The binder covers a patch of strands, adjoining loops and one face of a helix on its target, a bacterial ferrous iron transporter FeoA-like domain-containing protein. The patch mixes nonpolar side chains with charged ones, mostly arginines. All structures and outcomes described here come from computation, and none has been measured.

Target sequence: MPVSALQPSSECIIRSLGPDEKIAQRLAQMGVLPGTQLRIIRVAPLGSTIEVKDVQGQSFALRQKELEAMTCDPVAMPLVSELLMLGLTYRVRSLLGGKTFHLRMERKGLTKGELIQIRKTGTNPISVYLVDQDRQVELGGGEARKIIVEVISHEPRD

Starting minibinder, 88 residues: GYEEYMKYVERQSKISLKIAKKIVKEYMKIFGAEYAELALFYEPDEENDALEIFIVVNFFDKDDNFIRPIKIQFIFNPDGSLDIYVHQ

Three binder strands and a loop form the interface. Binder Phe41 lies against target residues 42–44 and 49–51, while binder Val56 meets target Glu51, Phe60 and Ala61. Binder Phe60 and Phe66 reach the target helix at Arg26, Gln29 and Met30. Each mutant is made from the template, the best design so far, and compared with it.

## Mutant 1

Phe41Val ranks far lower than the starting design and is dropped. The phenylalanine packs against target Arg42, Val43, Ala44, Thr49, Ile50 and Glu51, whereas the mutant cannot be placed reliably on the target. Valine is probably too small to cover the same surface.

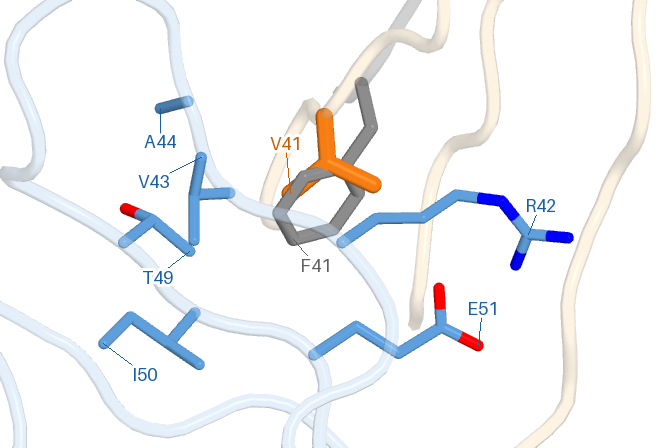
Phe41Val, with the old side chain in gray, the new one in orange, and target residues 42–44 and 49–51 in blue. Here and below, any dashes link polar atoms that lie close in one sampled model; the description keeps to bonds found in a majority of the models.

## Mutant 2

Leu40Glu/Val56Phe/Phe60Ile/Pro69Gln ranks lower, so the template stays. Binder positions 40 and 56 keep their partners, Ile60 only grazes target Arg26, and Gln69 gains a hydrogen bond to the target Ala61 backbone. Although the binder loop also gains contacts, binder Tyr35, Asn58 and Asn65 all lose hydrogen bonds. Those losses may outweigh the gains, but no single mutation can be blamed.

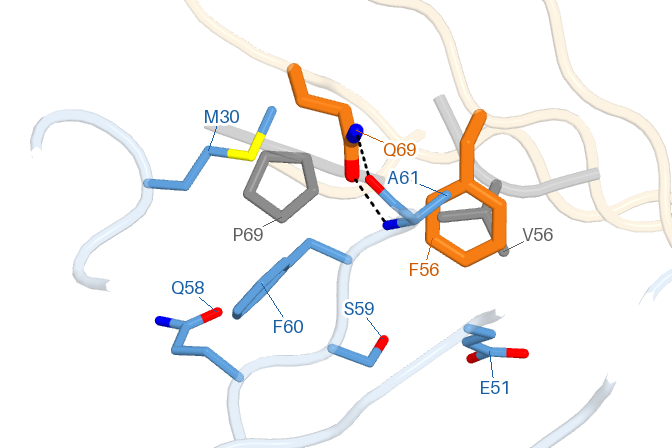
Val56Phe and Pro69Gln beside target Met30, Glu51 and residues 58–61.

## Mutant 3

Tyr35Asp/Phe54Glu/Phe60Tyr/Lys71Tyr ranks far lower and is discarded, with no dependable model of the complex. In the template, binder Tyr35 and Phe60 contact target Arg26, binder Phe54 rests against target Arg42, and binder Lys71 forms a salt bridge with target Glu51. Both ends of the interface change together, leaving the cause unresolved.

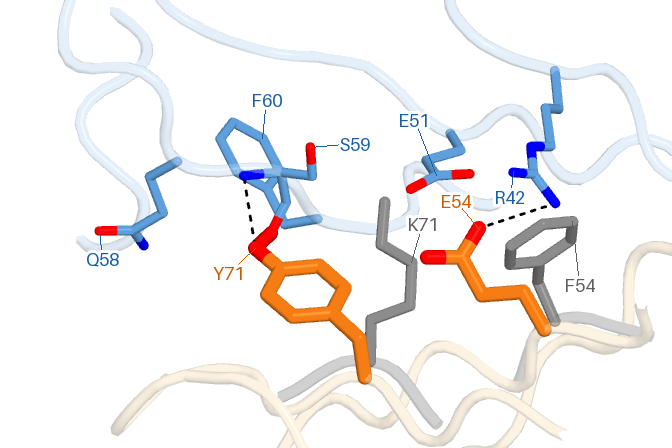
Lys71Tyr and Phe54Glu near target Arg42, Glu51 and residues 58–60.

## Mutant 4

With Phe54Met alone, the design ranks far lower and is not kept. Its position on the target becomes uncertain. Methionine is still hydrophobic, so the packing against target Arg42 may depend on a flat, rigid ring, a common partner for arginine.

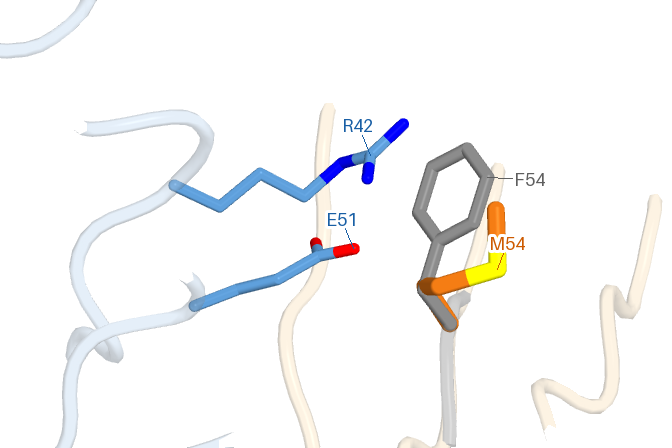
Phe54Met with target Arg42 and Glu51.

## Mutant 5

Glu37Gly/Phe41Asn/Tyr42Val/Asn65Leu ranks far below the template and is set aside. No reliable complex emerges. The original side chains supply, respectively, salt bridges to target Arg26 and Arg63, broad aromatic packing, contact with target Pro45 and a hydrogen bond to target Gln29. Losing binder Phe41 could be enough, given mutant 1, but it is not isolated here.

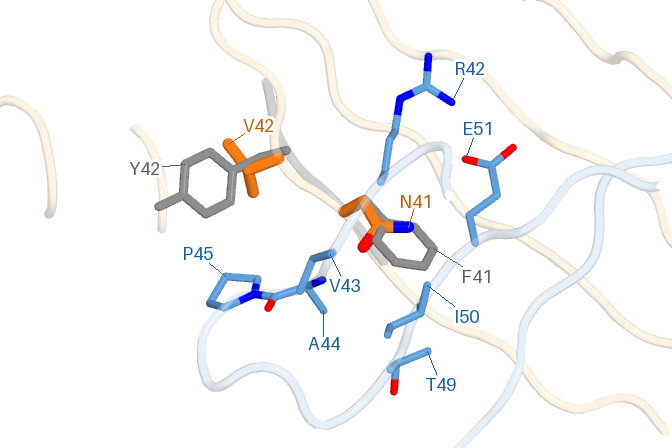
Phe41Asn and Tyr42Val, laid onto the template's pose, by target residues 42–45 and 49–51.

## Mutant 6

Phe60Val ranks higher and becomes the template. The binder's ring had packed against target Arg26, which valine only brushes. That arginine loses its hydrogen bond to binder Tyr35 but gains a salt bridge and a backbone hydrogen bond with binder Asp64. The smaller side chain may leave room for this charge pair to form.

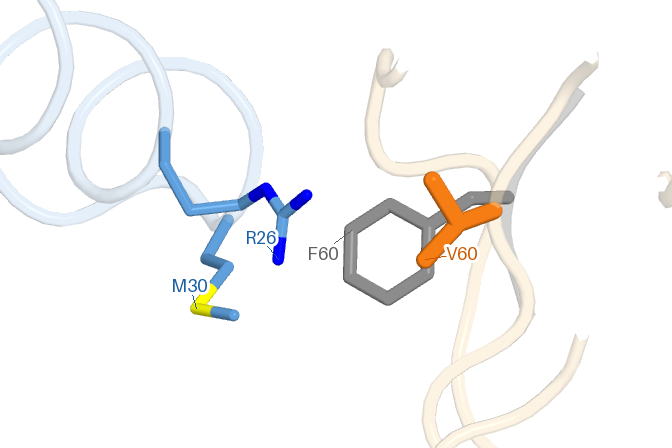
Phe60Val next to target Arg26 and Met30.

## Mutant 7

Asn58Gln moves the design higher in rank and is carried forward. Glutamine preserves the hydrogen bond to the backbone of target Ala61 and adds packing against that residue, plausibly through its extra methylene. Binder Lys71 also settles against target Ser59, though it comes near the like charge of target Lys53.

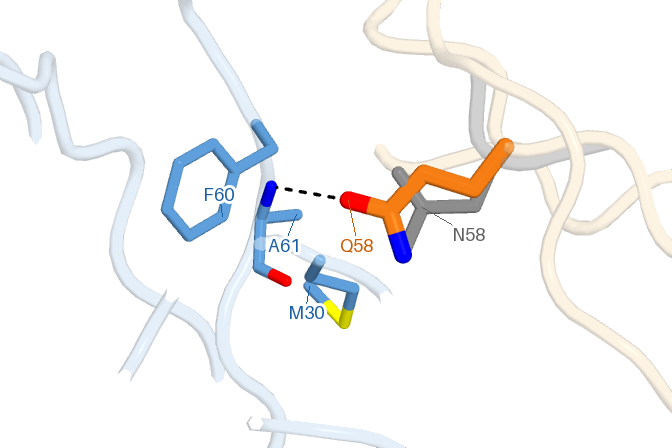
Asn58Gln among target Met30, Phe60 and Ala61.

## Mutant 8

The combination Gln12Lys/Tyr42His/Asp64Gly/Arg68Lys ranks far lower, leaving the template unchanged. The new lysines make little or no contact, and binder His42 still meets target Pro45. Binder Gly64 loses both of the aspartate's links to target Arg26, while binder Val56 and Gln58 stop packing against target Ala61. Either loss could contribute.

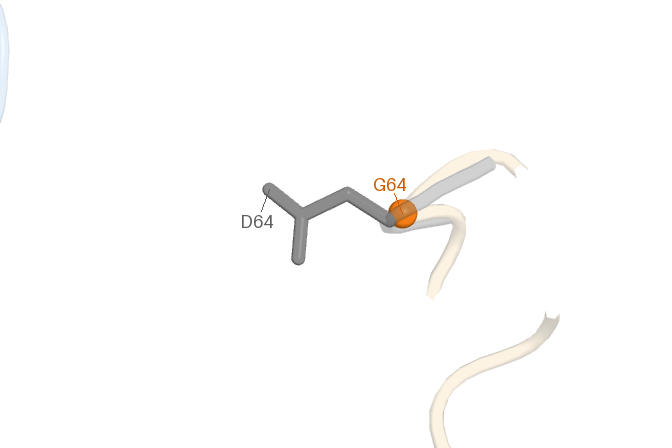
Asp64Gly, with the old binder laid onto the new pose and no target residue close enough to draw.

## Mutant 9

Glu37Trp ranks far lower and is dropped. In this template the glutamate has only slight contact with target Arg26 and Arg63, and tryptophan merely skims the latter. These contacts do not explain so large a fall. One possibility is that negative charge between two arginines helps even without a steady salt bridge.

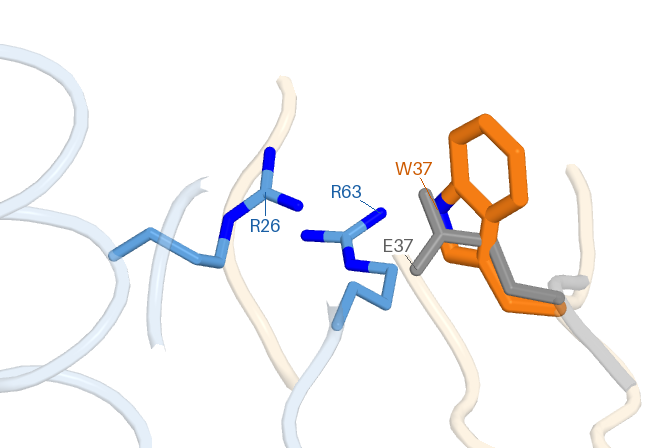
Glu37Trp with target Arg26 and Arg63.

## Mutant 10

Gln58Trp sends the design far lower in rank, so glutamine stays. Tryptophan packs against target Met30 and Phe60 but gives up the hydrogen bond and packing at target Ala61. Binder Asp64 and Lys71 each lose a hydrogen bond too. Added bulk appears to be a poor substitute for an amide that reaches the target backbone.

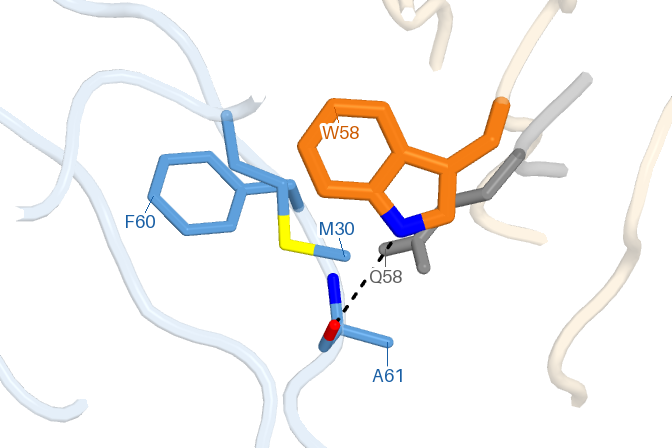
Gln58Trp beside target Met30, Phe60 and Ala61.

## Mutant 11

On its own, Asp64Tyr ranks lower and is not adopted. The salt bridge and backbone hydrogen bond to target Arg26 give way to a glancing contact with target Gln29. A neutral ring cannot replace the charge pairing, which probably accounts for the cost.

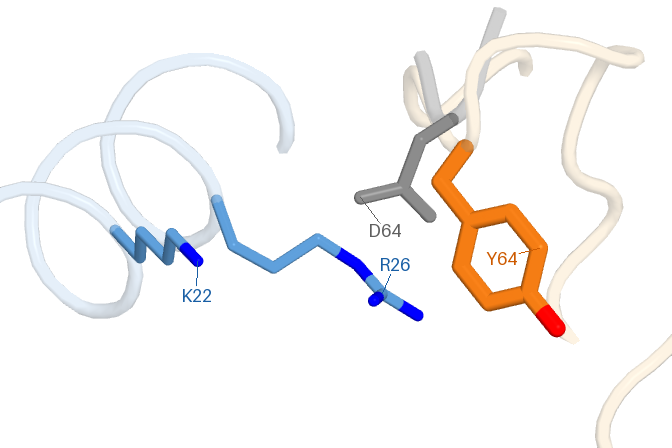
Asp64Tyr near target Lys22 and Arg26.

## Mutant 12

Met28Lys/Pro44Tyr/Val56Ile/Asp64Tyr ranks higher, and all four mutations enter the template. Binder Lys28 and Tyr44 have no lasting target contact, and Tyr64 scarcely reaches target Arg26. Binder Ile56 keeps the valine's partners, target Glu51, Phe60 and Ala61, and may fill the space more fully. Since Asp64Tyr alone ranks lower, the gain presumably involves the other mutations, but their shares cannot be separated.

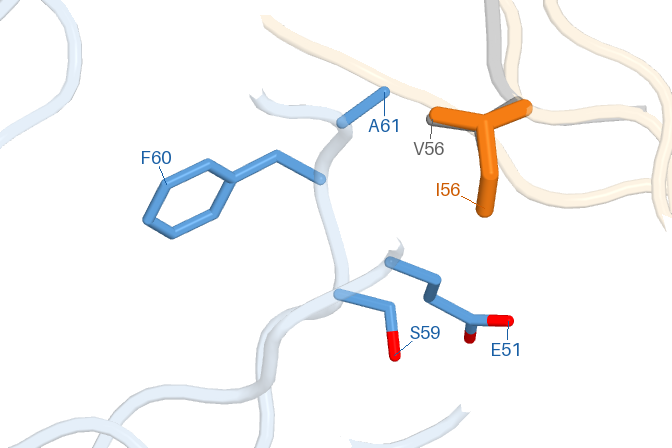
Val56Ile with target Glu51, Ser59, Phe60 and Ala61.

## Mutant 13

Ala39Leu/Leu40Phe/Phe41Glu/Ile56Lys ranks far lower than the new template and is discarded. The model gives no trustworthy placement. Binder Ala39 and Leu40 have only marginal contacts, whereas Phe41 and Ile56 each pack against several target residues. Burying charges at those two sites is a likely, though unisolated, cause.

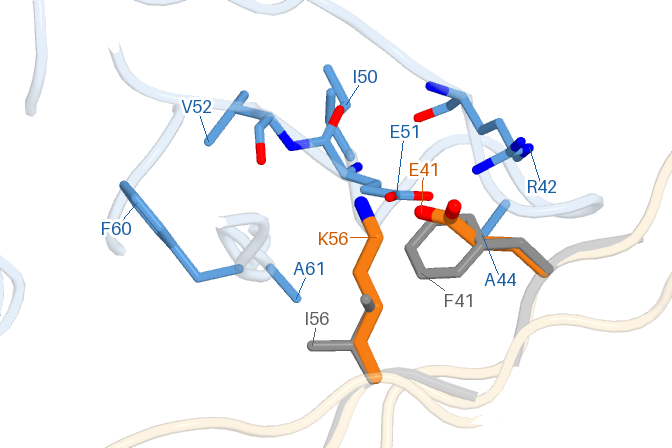
Phe41Glu and Ile56Lys, laid onto the template's pose, with target residues including Arg42, Ile50, Glu51 and Phe60.

## Mutant 14

The reversion Val60Phe ranks about level with the template, which keeps valine. The ring restores packing against target Arg26 without an evident benefit. Valine's earlier advantage may have depended on binder Asp64 pairing with that arginine, and the aspartate is now gone.

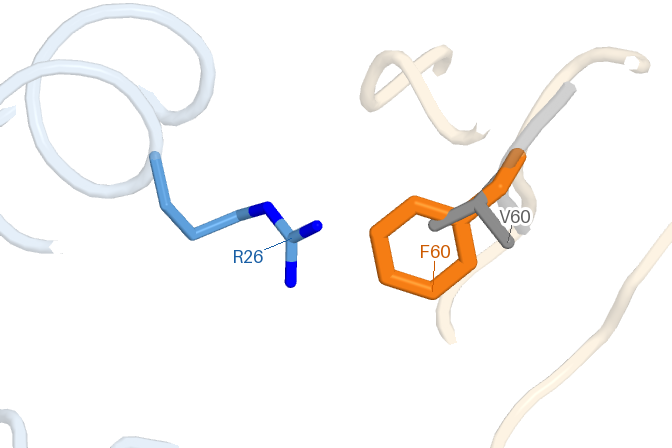
Val60Phe beside target Arg26.

## Mutant 15

Gln58Asn, another reversion, ranks far lower and is not kept. Glutamine's packing and backbone hydrogen bond at target Ala61 dwindle to faint contacts with target Met30, Phe60 and Ala61. Asparagine makes that bond in the starting design, so its shorter reach seems to matter more in the present template.

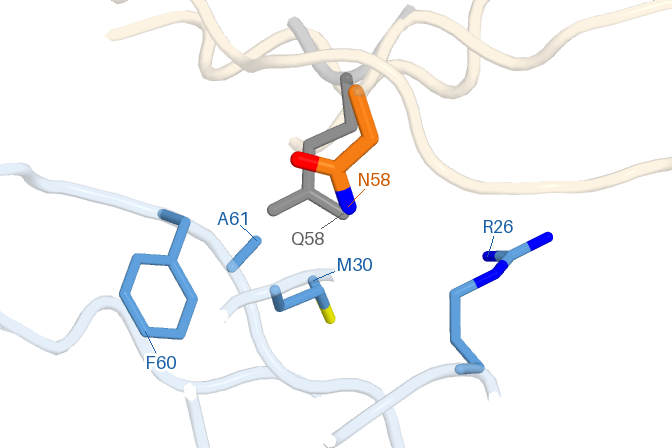
Gln58Asn with target Arg26, Met30, Phe60 and Ala61.

## Mutant 16

With Leu40Phe/Phe41Leu/Tyr42Phe/Phe66His, the design ranks far lower, and the template stands. There is no convincing bound arrangement to inspect. Leucine lacks the flat face of binder Phe41, and histidine is more polar than binder Phe66, which lies against target Gln29 and Met30. Both are plausible costs, although the other two mutations cannot be excluded.

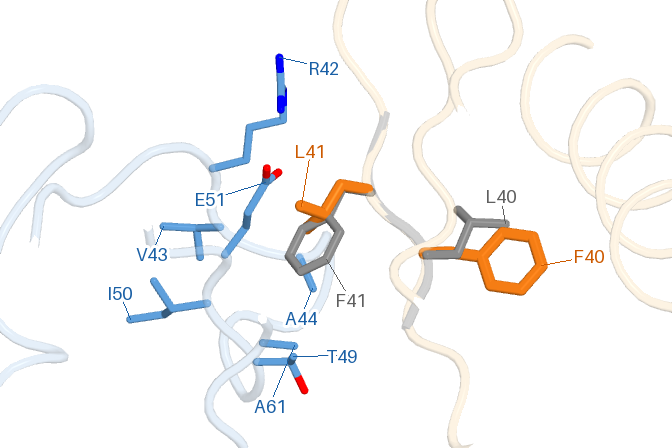
Phe41Leu and Leu40Phe, laid onto the template's pose, by target residues 42–44, 49–51 and Ala61.

## The resulting design

The best design is mutant 12, which ranks far higher than the start and has a confidently predicted interface. It carries Met28Lys/Pro44Tyr/Val56Ile/Asn58Gln/Phe60Val/Asp64Tyr.

Final sequence: GYEEYMKYVERQSKISLKIAKKIVKEYKKIFGAEYAELALFYEYDEENDALEIFIIVQFVDKDYNFIRPIKIQFIFNPDGSLDIYVHQ

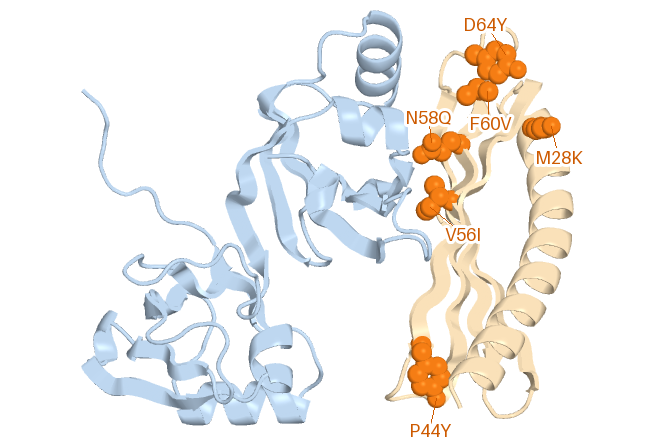
The whole final complex, with the target in pale blue, the binder in pale orange and side chains that differ from the start as orange spheres.

## What the target wants

The predictions favor phenylalanine at binder position 41, spread over target residues 42–44 and 49–51, and at binder position 54, against target Arg42. They also favor glutamine at binder position 58, which both packs against target Ala61 and bonds to its backbone. A branched hydrophobic residue suits binder position 56, though isoleucine's advantage over valine is not isolated.

Around this core, the predictions favor keeping binder Glu37, which pairs with target Arg26 and Arg63 in the final model. Binder Glu43 and Lys71 form salt bridges with target Arg42 and Glu51, binder Tyr42 covers target Pro45, and binder Asn65 and Phe66 meet the target helix, although none of these five is tested alone. Binder positions 60 and 64 are more tolerant, and the preference at 60 depends on the rest of the sequence.

For predicted binding, the changes to avoid are removing the rings at binder positions 41 and 54, shortening Gln58 or making it bulky, and trading the charge of Glu37 for a large aromatic side chain.